# Fitting a minibinder to an XRE family regulator

The surface this binder covers, on an XRE family transcriptional regulator from Morganellaceae, spans a helix, neighbouring strands and their adjoining loops. It offers a hydrophobic patch bordered by polar and charged side chains.

Target sequence: MEYQVPDTILKILADFPPEYICYVLNLHWDVLAYNQKADLYFHFSDYCTENRNYLYLLFMDPRYKTRINDWEHTADRLLASFRRDHARAKNDPNIRKLIAKLNCSSPEFKHMWEKHEIYPPCDGVRTLNFAGKNERYEYTSLAFDLEKYNRILVYIPKDK

The 87-residue minibinder meets this surface with its first and third helices.

Starting sequence: SESEEVKRAKRKHKYKSFIIIDIAEDYMKSSNPKVYELAKKTYDLAKDAYKKISNDPNLDDKEEIEKLGSKVEKVYLELLEEIYKNQ

Predicted complex (target, then binder):
């Protein structure tokens, strides 16, 4: 059973300006598709499909701690967003396995998960560090599949 | 000059409308009359929102921009629901 991202979505990823960071997530935050800049910044191609999960990479790939400015604060808010998504899929065994794996492997994840912090949803500004520079992006997301809760995420360079 | 809140709202809904235009246009090729009807409606609303956000200097109120975007997203959701129903 292998999901394929619709050709229309793949075309949209290719049609965005190359300076935008674009990728597709499912409900579990598996990365289903991405553009070249998303890969450059988040290293998705370094992982086989089974390990290409944004929440997992956020806590387990040490390059994310350097890439994401104020990683601890950002990770905490992203985890709160994941908890909201998780609430809609309470009995999903894949989510349970992911949470268990992260709890065992990442002290930071375990600490943040145990806090159970709730934050308002925010399509905010995200600062990424690349090549010694702080780059500001506005990000947003749009769902395109109601059954699977798949969505496209776009990081738009601020000030351009 | 626009506030940062207004600029942010415009960028958000401009790019959401950009994506919605392409998706809706693809579904206007559908042989299902109801899918076609919703896709056409979604396309027209998304194009109108994109044009207004991009070109209307008098669109300078955050709540008005959010309402415009929400109108598009509501019809877009109806389109997605119809597509899902017919899978």

All structures here are predicted, and every change in binding is a computer model's assessment of them, not a measurement. Each mutant is compared with the parent sequence, the best design so far, and edits always refer to binder positions.

## 1. Y15F+K16R

What follows from removing a hydroxyl and exchanging lysine for arginine in the first helix?

Prediction: Y15F+K16R is superior by the score and becomes the parent sequence. Binder Phe15 gives up tyrosine's hydrogen bond to target Tyr20, but keeps its packing partners and adds Val154. Where lysine only grazes the target, Arg16 hydrogen-bonds to target Thr140 and the Ser141 backbone. Either edit could account for the gain.

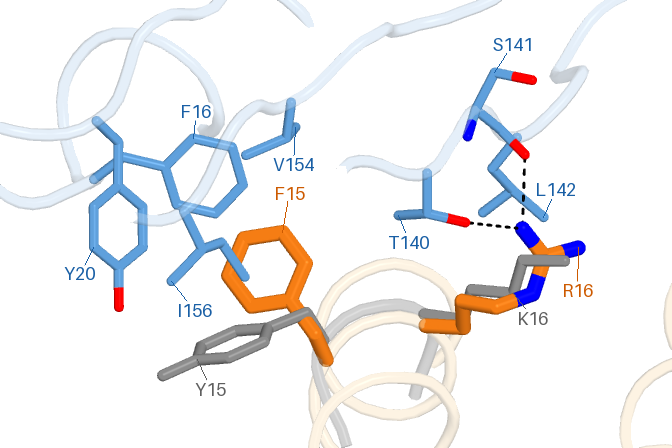
Y15F+K16R, with old side chains gray, new ones orange, and target residues including Tyr20, Thr140, Ser141 and Val154 blue. The close-ups each come from a single predicted structure, whose polar contacts are dashed; the text follows the consensus of the predictions, so the two can differ.

## 2. I19W+D22F

How do two aromatic rings fare opposite the target's helix?

Prediction: I19W+D22F is far inferior by the score. In the parent sequence, Ile19 nestles against target Ile12, Phe16 and Leu142, and binder Asp22 also meets Ile12. The mutant cannot be placed reliably, perhaps because the rings need too much room.

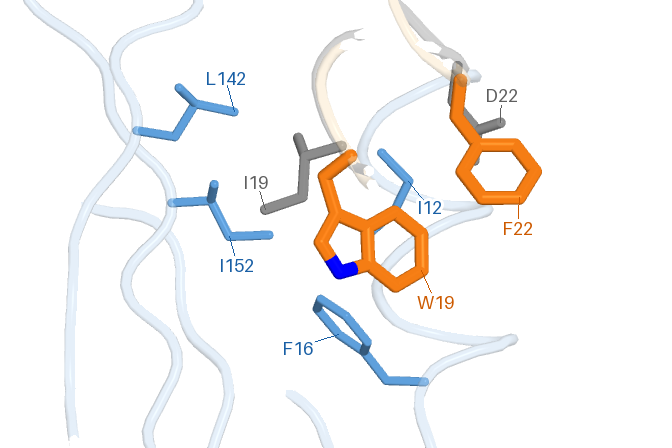
I19W+D22F beside target Ile12, Phe16, Leu142 and Ile152.

## 3. F15H+I19R

What if two hydrophobic side chains turn polar?

Prediction: By the score, F15H+I19R is inferior. The binder adopts another pose, its Arg19 forming a salt bridge with target Glu117 and its His15 making little contact. Both positions leave the patch around target Phe16, which plausibly has no partner for a buried charge.

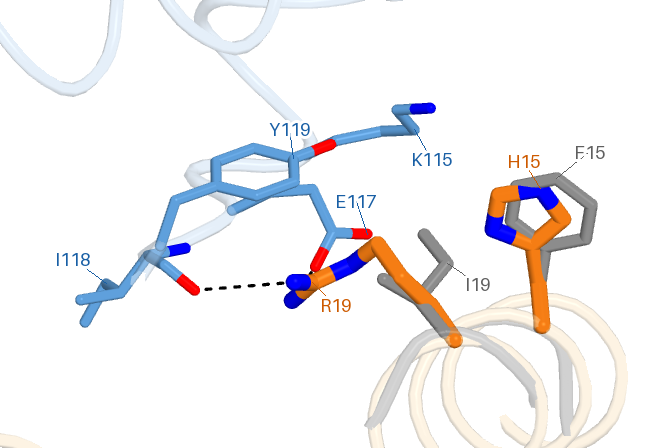
F15H+I19R near target Lys115, Glu117, Ile118 and Tyr119, with the old binder overlaid on the new pose.

## 4. R11A+I19V+Y84K

What comes of trimming two side chains and replacing a tyrosine with lysine?

Prediction: R11A+I19V+Y84K is superior by the score, and all three edits carry forward. Binder Val19 retains isoleucine's contacts with target Ile12, Phe16 and Leu142. Binder Lys84 reaches target Leu146 as well as Glu147. Alanine forfeits Arg11's salt bridge to target Glu138, so that pairing appears dispensable, though no single edit can be credited.

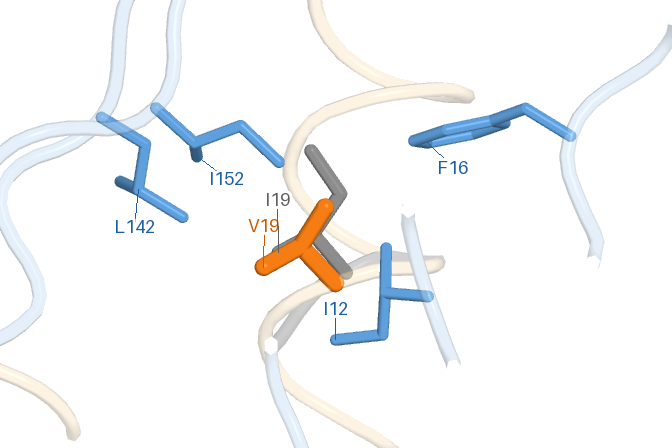
I19V among target Ile12, Phe16, Leu142 and Ile152.

## 5. R16A+I23V

Does shortening positions 16 and 23 help or hurt?

Prediction: R16A+I23V proves far inferior by the score and yields no dependable pose. Alanine cannot reproduce Arg16's hydrogen bond to the backbone of target Ser141, and valine may fall short of target Ile9, which isoleucine contacts.

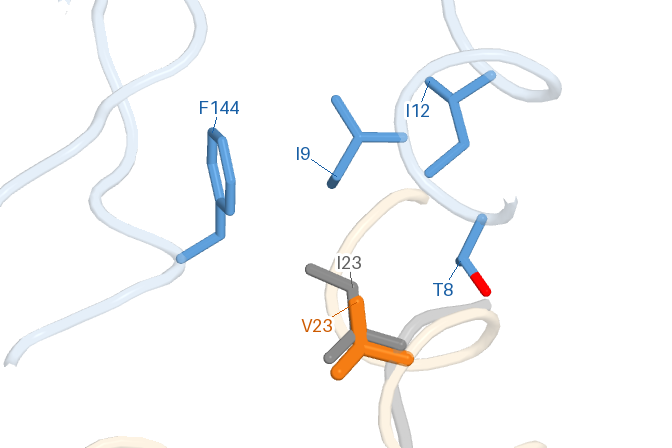
I23V with target Thr8, Ile9, Ile12 and Phe144.

## 6. K7Q+D22K

What happens when one lysine is removed and another replaces an aspartate?

Prediction: Superior by the score, K7Q+D22K takes over as the parent sequence. Binder Lys22 rests against target Ile12, as aspartate does. Position 7, previously without a steady partner, now brushes target Lys158, and binder Arg8 gains contact with target Val125. Charge may explain more than these modest shifts, since the starting design's Asp22 lies near the like-charged target Asp15.

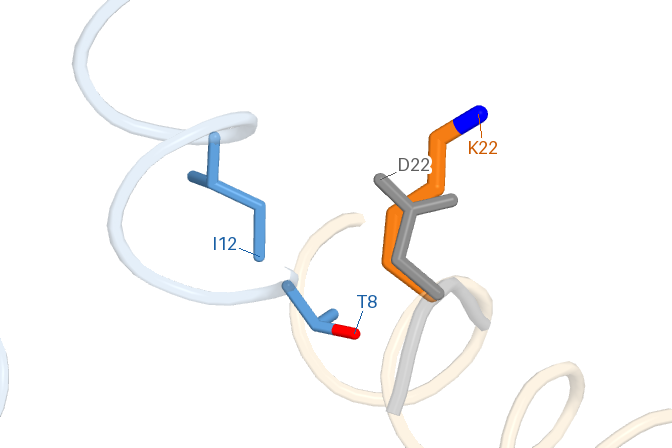
D22K alongside target Thr8 and Ile12.

## 7. V19L+K84H

How does leucine at 19 combine with histidine at 84?

Prediction: V19L+K84H is far inferior by the score. Binder Leu19 leaves target Ile12 for Phe16 and Val154, while binder His84 loses target Leu146. Farther away, the salt bridge from binder Glu4 to target Arg136 disappears, suggesting that the first helix sits differently.

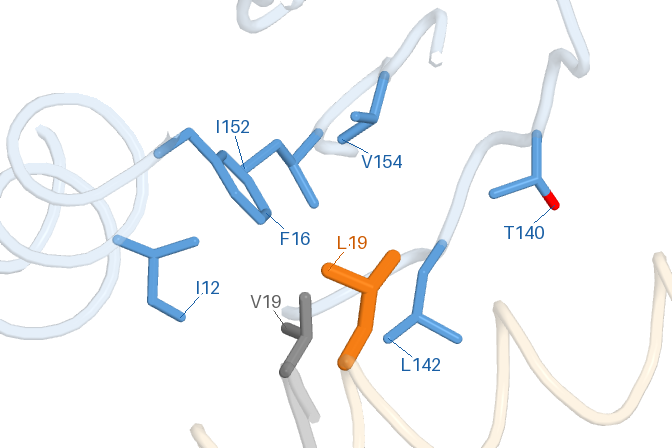
V19L amid target Ile12, Phe16, Leu142 and Val154.

## 8. R16P+I20M+E81D

What is the effect of a mid-helix proline, a methionine and a shorter acid?

Prediction: R16P+I20M+E81D comes out far inferior by the score. Binder Pro16 touches target Leu142 but loses the hydrogen bond to Ser141, and may distort its own helix. Binder Met20 preserves contact with target Leu142, whereas binder Asp81 scarcely reaches target Leu146, the glutamate's partner.

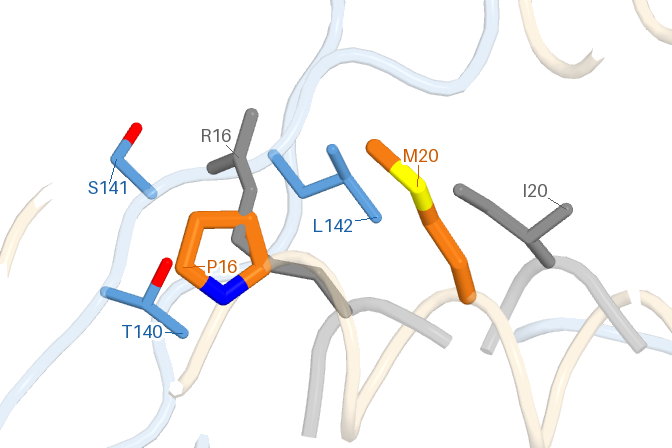
R16P+I20M opposite target Thr140, Ser141 and Leu142.

## 9. V19L+Y76R

What if leucine at 19 is paired with arginine in the third helix?

Prediction: By the score, V19L+Y76R is far inferior. Binder Arg76 still lies against target Leu142 but lacks tyrosine's hydrogen bond to the Ala143 backbone. Leucine keeps valine's partners and adds target Ile152, yet binder Glu4 and Arg8 lose contacts, as in mutant 7. The shared leucine may be responsible.

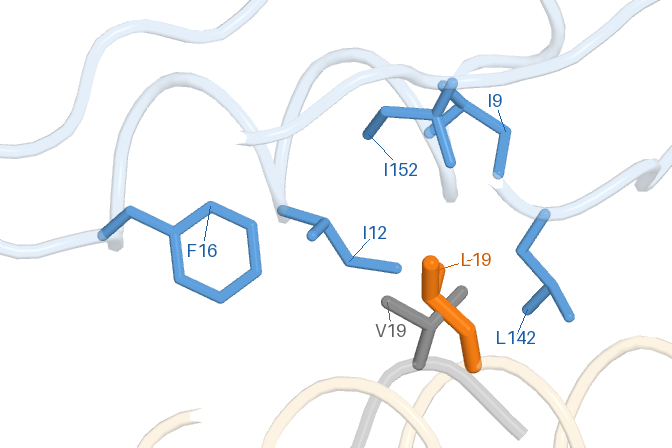
V19L with target Ile9, Ile12, Leu142 and Ile152.

## 10. V19N+I20M+D26T

How does an amide at 19 fare, with two more first-helix edits?

Prediction: V19N+I20M+D26T is inferior by the score, by a wide margin. Binder Met20 and Thr26 maintain the links to target Leu142 and Thr8. Asparagine only skims the hydrophobic residues that valine packs against, making it the likeliest cause.

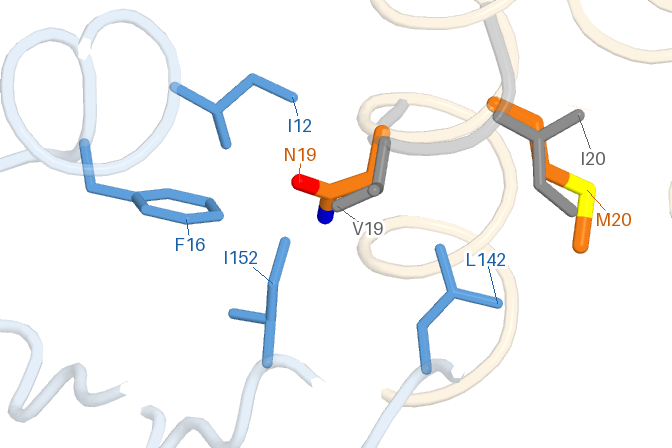
V19N+I20M facing target Ile12, Phe16, Leu142 and Ile152.

## 11. K12E+F18V

What results from reversing a charge and removing a ring?

Prediction: K12E+F18V is inferior by the score. Binder Glu12 still meets target Thr140, but valine loses the ring's contact with target Phe16. A salt bridge forms between binder Lys22 and target Asp15, while that between binder Arg8 and target Glu138 breaks. The lost aromatic packing may tip the balance.

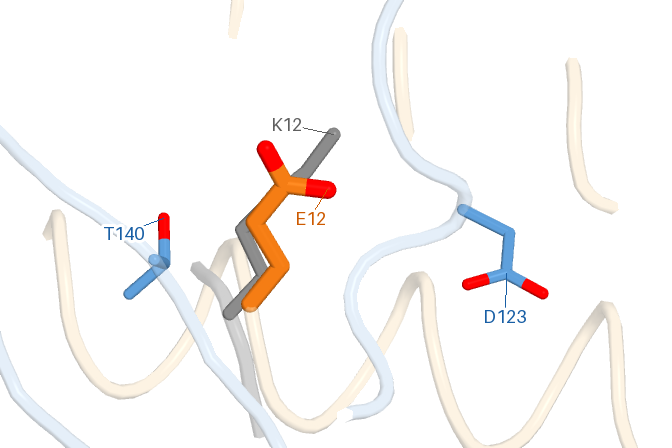
K12E near target Asp123 and Thr140.

## 12. K12L+K84E

What changes when two lysines give way to leucine and glutamate?

Prediction: K12L+K84E is about level by the score, so the parent sequence stays. Binder Leu12 takes up lysine's contact with target Thr140. Binder Glu84 adds hydrogen bonds to the backbone of target Leu146 and Glu147, but nearby target Asp145 may repel it enough to cancel any benefit.

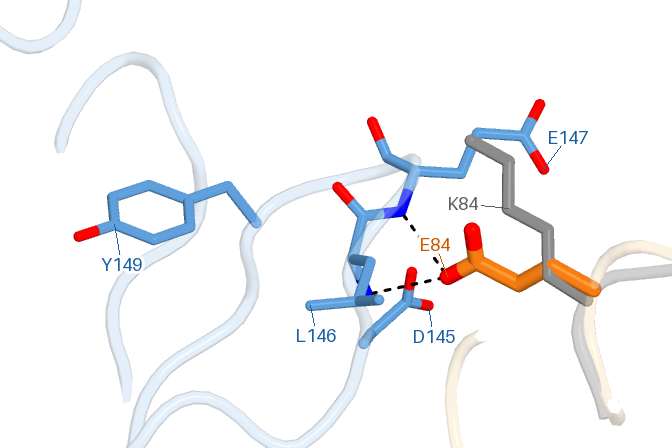
K84E beside target Asp145, Leu146, Glu147 and Tyr149.

## 13. F15H+I23V

How do a polar ring at 15 and a shorter branch at 23 perform?

Prediction: F15H+I23V is far inferior by the score. Binder His15 hydrogen-bonds to target Tyr20 but gives up Thr140, Ile152 and Val154. Binder Val23 hardly reaches target Ile9. Both edits thin the hydrophobic packing, and either could be costly.

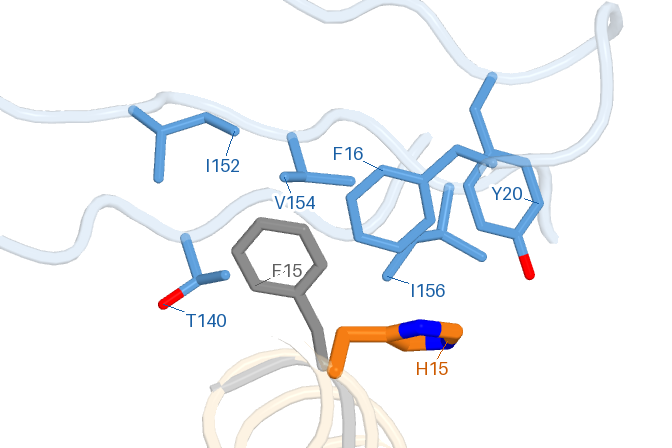
F15H among target Phe16, Tyr20, Ile152 and Val154.

## 14. Y76H+L80Y

What if the third helix carries tyrosine at 80 instead of 76?

Prediction: By the score, Y76H+L80Y roughly ties with the parent sequence, and it is not kept. Binder His76 loses the packing on target Leu142 and the hydrogen bond to Ala143. Binder Tyr80 leaves target Phe144 but hydrogen-bonds to Glu147. Gains and losses seem to offset each other.

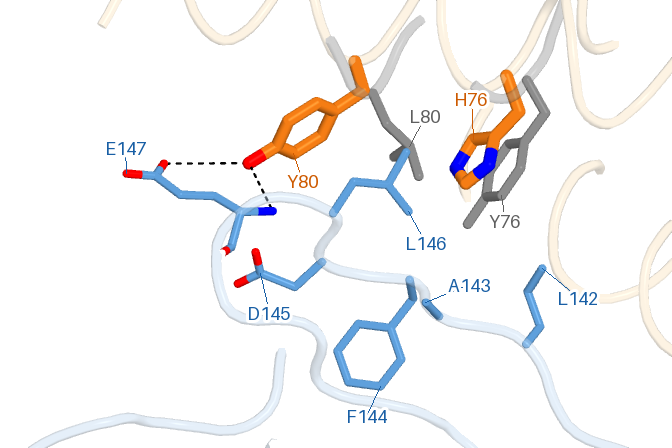
Y76H+L80Y along target Leu142 through Glu147.

## 15. R16E+F18A+V19L

How does the interface respond to an acid at 16, alanine at 18 and leucine at 19?

Prediction: R16E+F18A+V19L ranks as far inferior by the score. Glutamate loses arginine's hydrogen bond to the backbone of target Ser141, alanine cannot reach target Phe16, and leucine drifts off target Ile12. The cost cannot be apportioned among them.

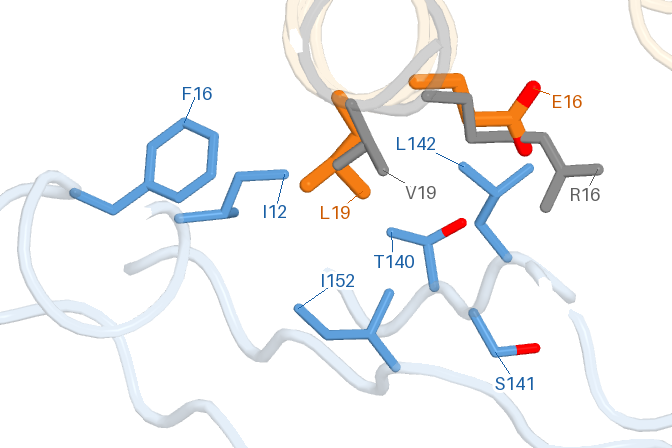
R16E+V19L with target Ile12, Phe16, Ser141 and Leu142.

## 16. F18I+V19L+L80H

What do two hydrophobic swaps and a histidine at 80 produce?

Prediction: F18I+V19L+L80H is far inferior by the score. The replaced residues collectively touch target Ile12, Phe16, Leu142, Phe144 and Leu146. The mutant's placement is too uncertain for its contacts to explain the result.

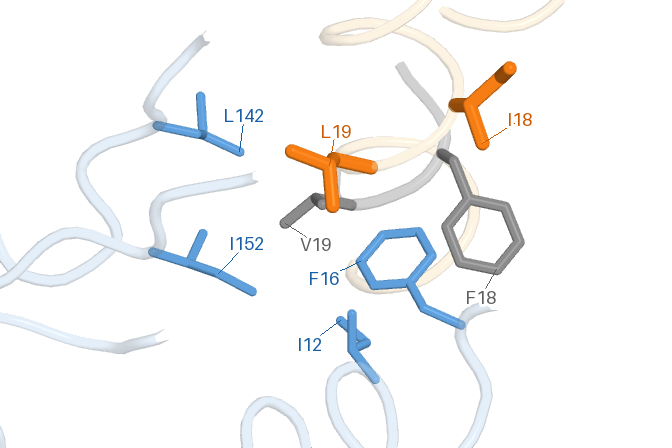
F18I+V19L near target Ile12, Phe16, Leu142 and Ile152.

## 17. F15I+I23E

Where do isoleucine at 15 and glutamate at 23 leave the design?

Prediction: F15I+I23E leaves it far inferior by the score. Binder Ile15 retains most of the ring's partners but misses target Ile152. Binder Glu23 still meets target Ile9, probably paying a penalty for holding a charge against a nonpolar side chain. Binder Tyr76 also loses its hydrogen bond to target Ala143.

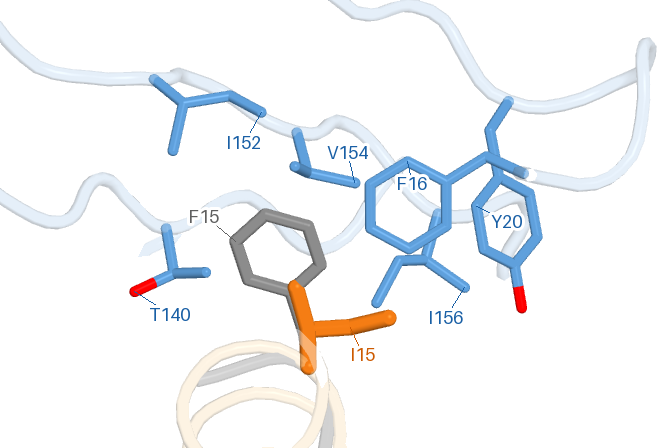
F15I amid target Phe16, Thr140, Ile152, Val154 and Ile156.

## 18. E5P+R8H

What do proline and histidine do near the start of the first helix?

Prediction: E5P+R8H is superior by the score and is retained. Histidine exchanges Arg8's salt bridge with target Glu138 for hydrogen bonds to that residue and the backbone of target Gly124. Binder Arg16 gains a salt bridge with target Asp123, and binder Gln7 a hydrogen bond to target Lys158. Position 5 has no stable contact before or after, so any contribution from proline is presumably indirect.

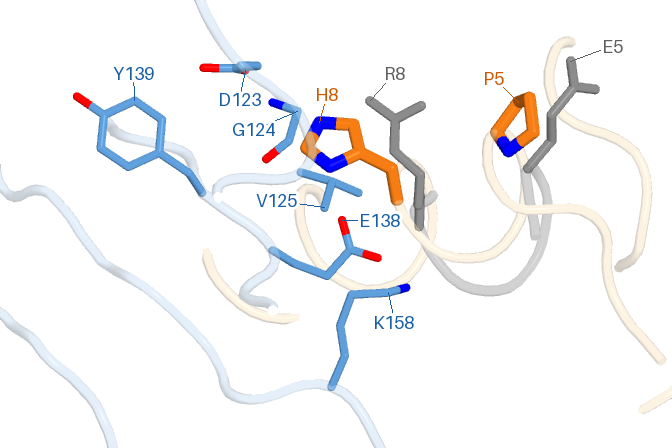
E5P+R8H with target Asp123, Gly124, Val125, Glu138 and Lys158.

## What this target wants from a binder

Mutant 18 is the best overall, far superior to the start by the score and with a confidently predicted interface. It carries E5P+K7Q+R8H+R11A+Y15F+K16R+I19V+D22K+Y84K.

Final sequence: SESEPVQHAKAKHKFRSFVIIKIAEDYMKSSNPKVYELAKKTYDLAKDAYKKISNDPNLDDKEEIEKLGSKVEKVYLELLEEIKKNQ

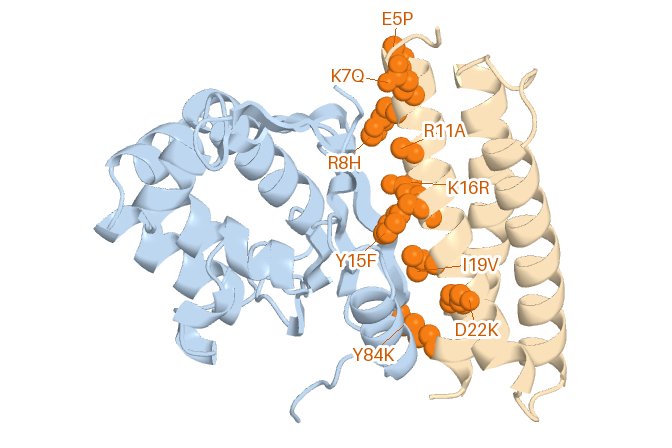
The final complex, with the target pale blue, the binder pale orange, and side chains that differ from the start as orange spheres.

Because every mutant combines edits, preferences at single positions are inferences. The predictions favor a hydrophobic face on the binder's first helix: Phe15 against target Phe16, Ile152 and Val154, a second ring at 18, compact Val19 between target Ile12 and Leu142, and isoleucines at 20 and 23 against target Leu142 and Ile9.

Around that face, they favor side chains that hydrogen-bond to the target's backbone: binder His8 to Gly124, Arg16 to Ser141 and Tyr76 to Ala143. Binder Leu80, Glu81 and Lys84 cover the loop around target Leu146, where some substitutions that add hydrogen bonds appear tolerated.

The predictions disfavor combinations that put leucine, tryptophan or a polar residue at binder position 19, replace Phe15 or Phe18 with smaller residues, shorten or charge Ile23, or strip position 16 of its long hydrogen-bond donor.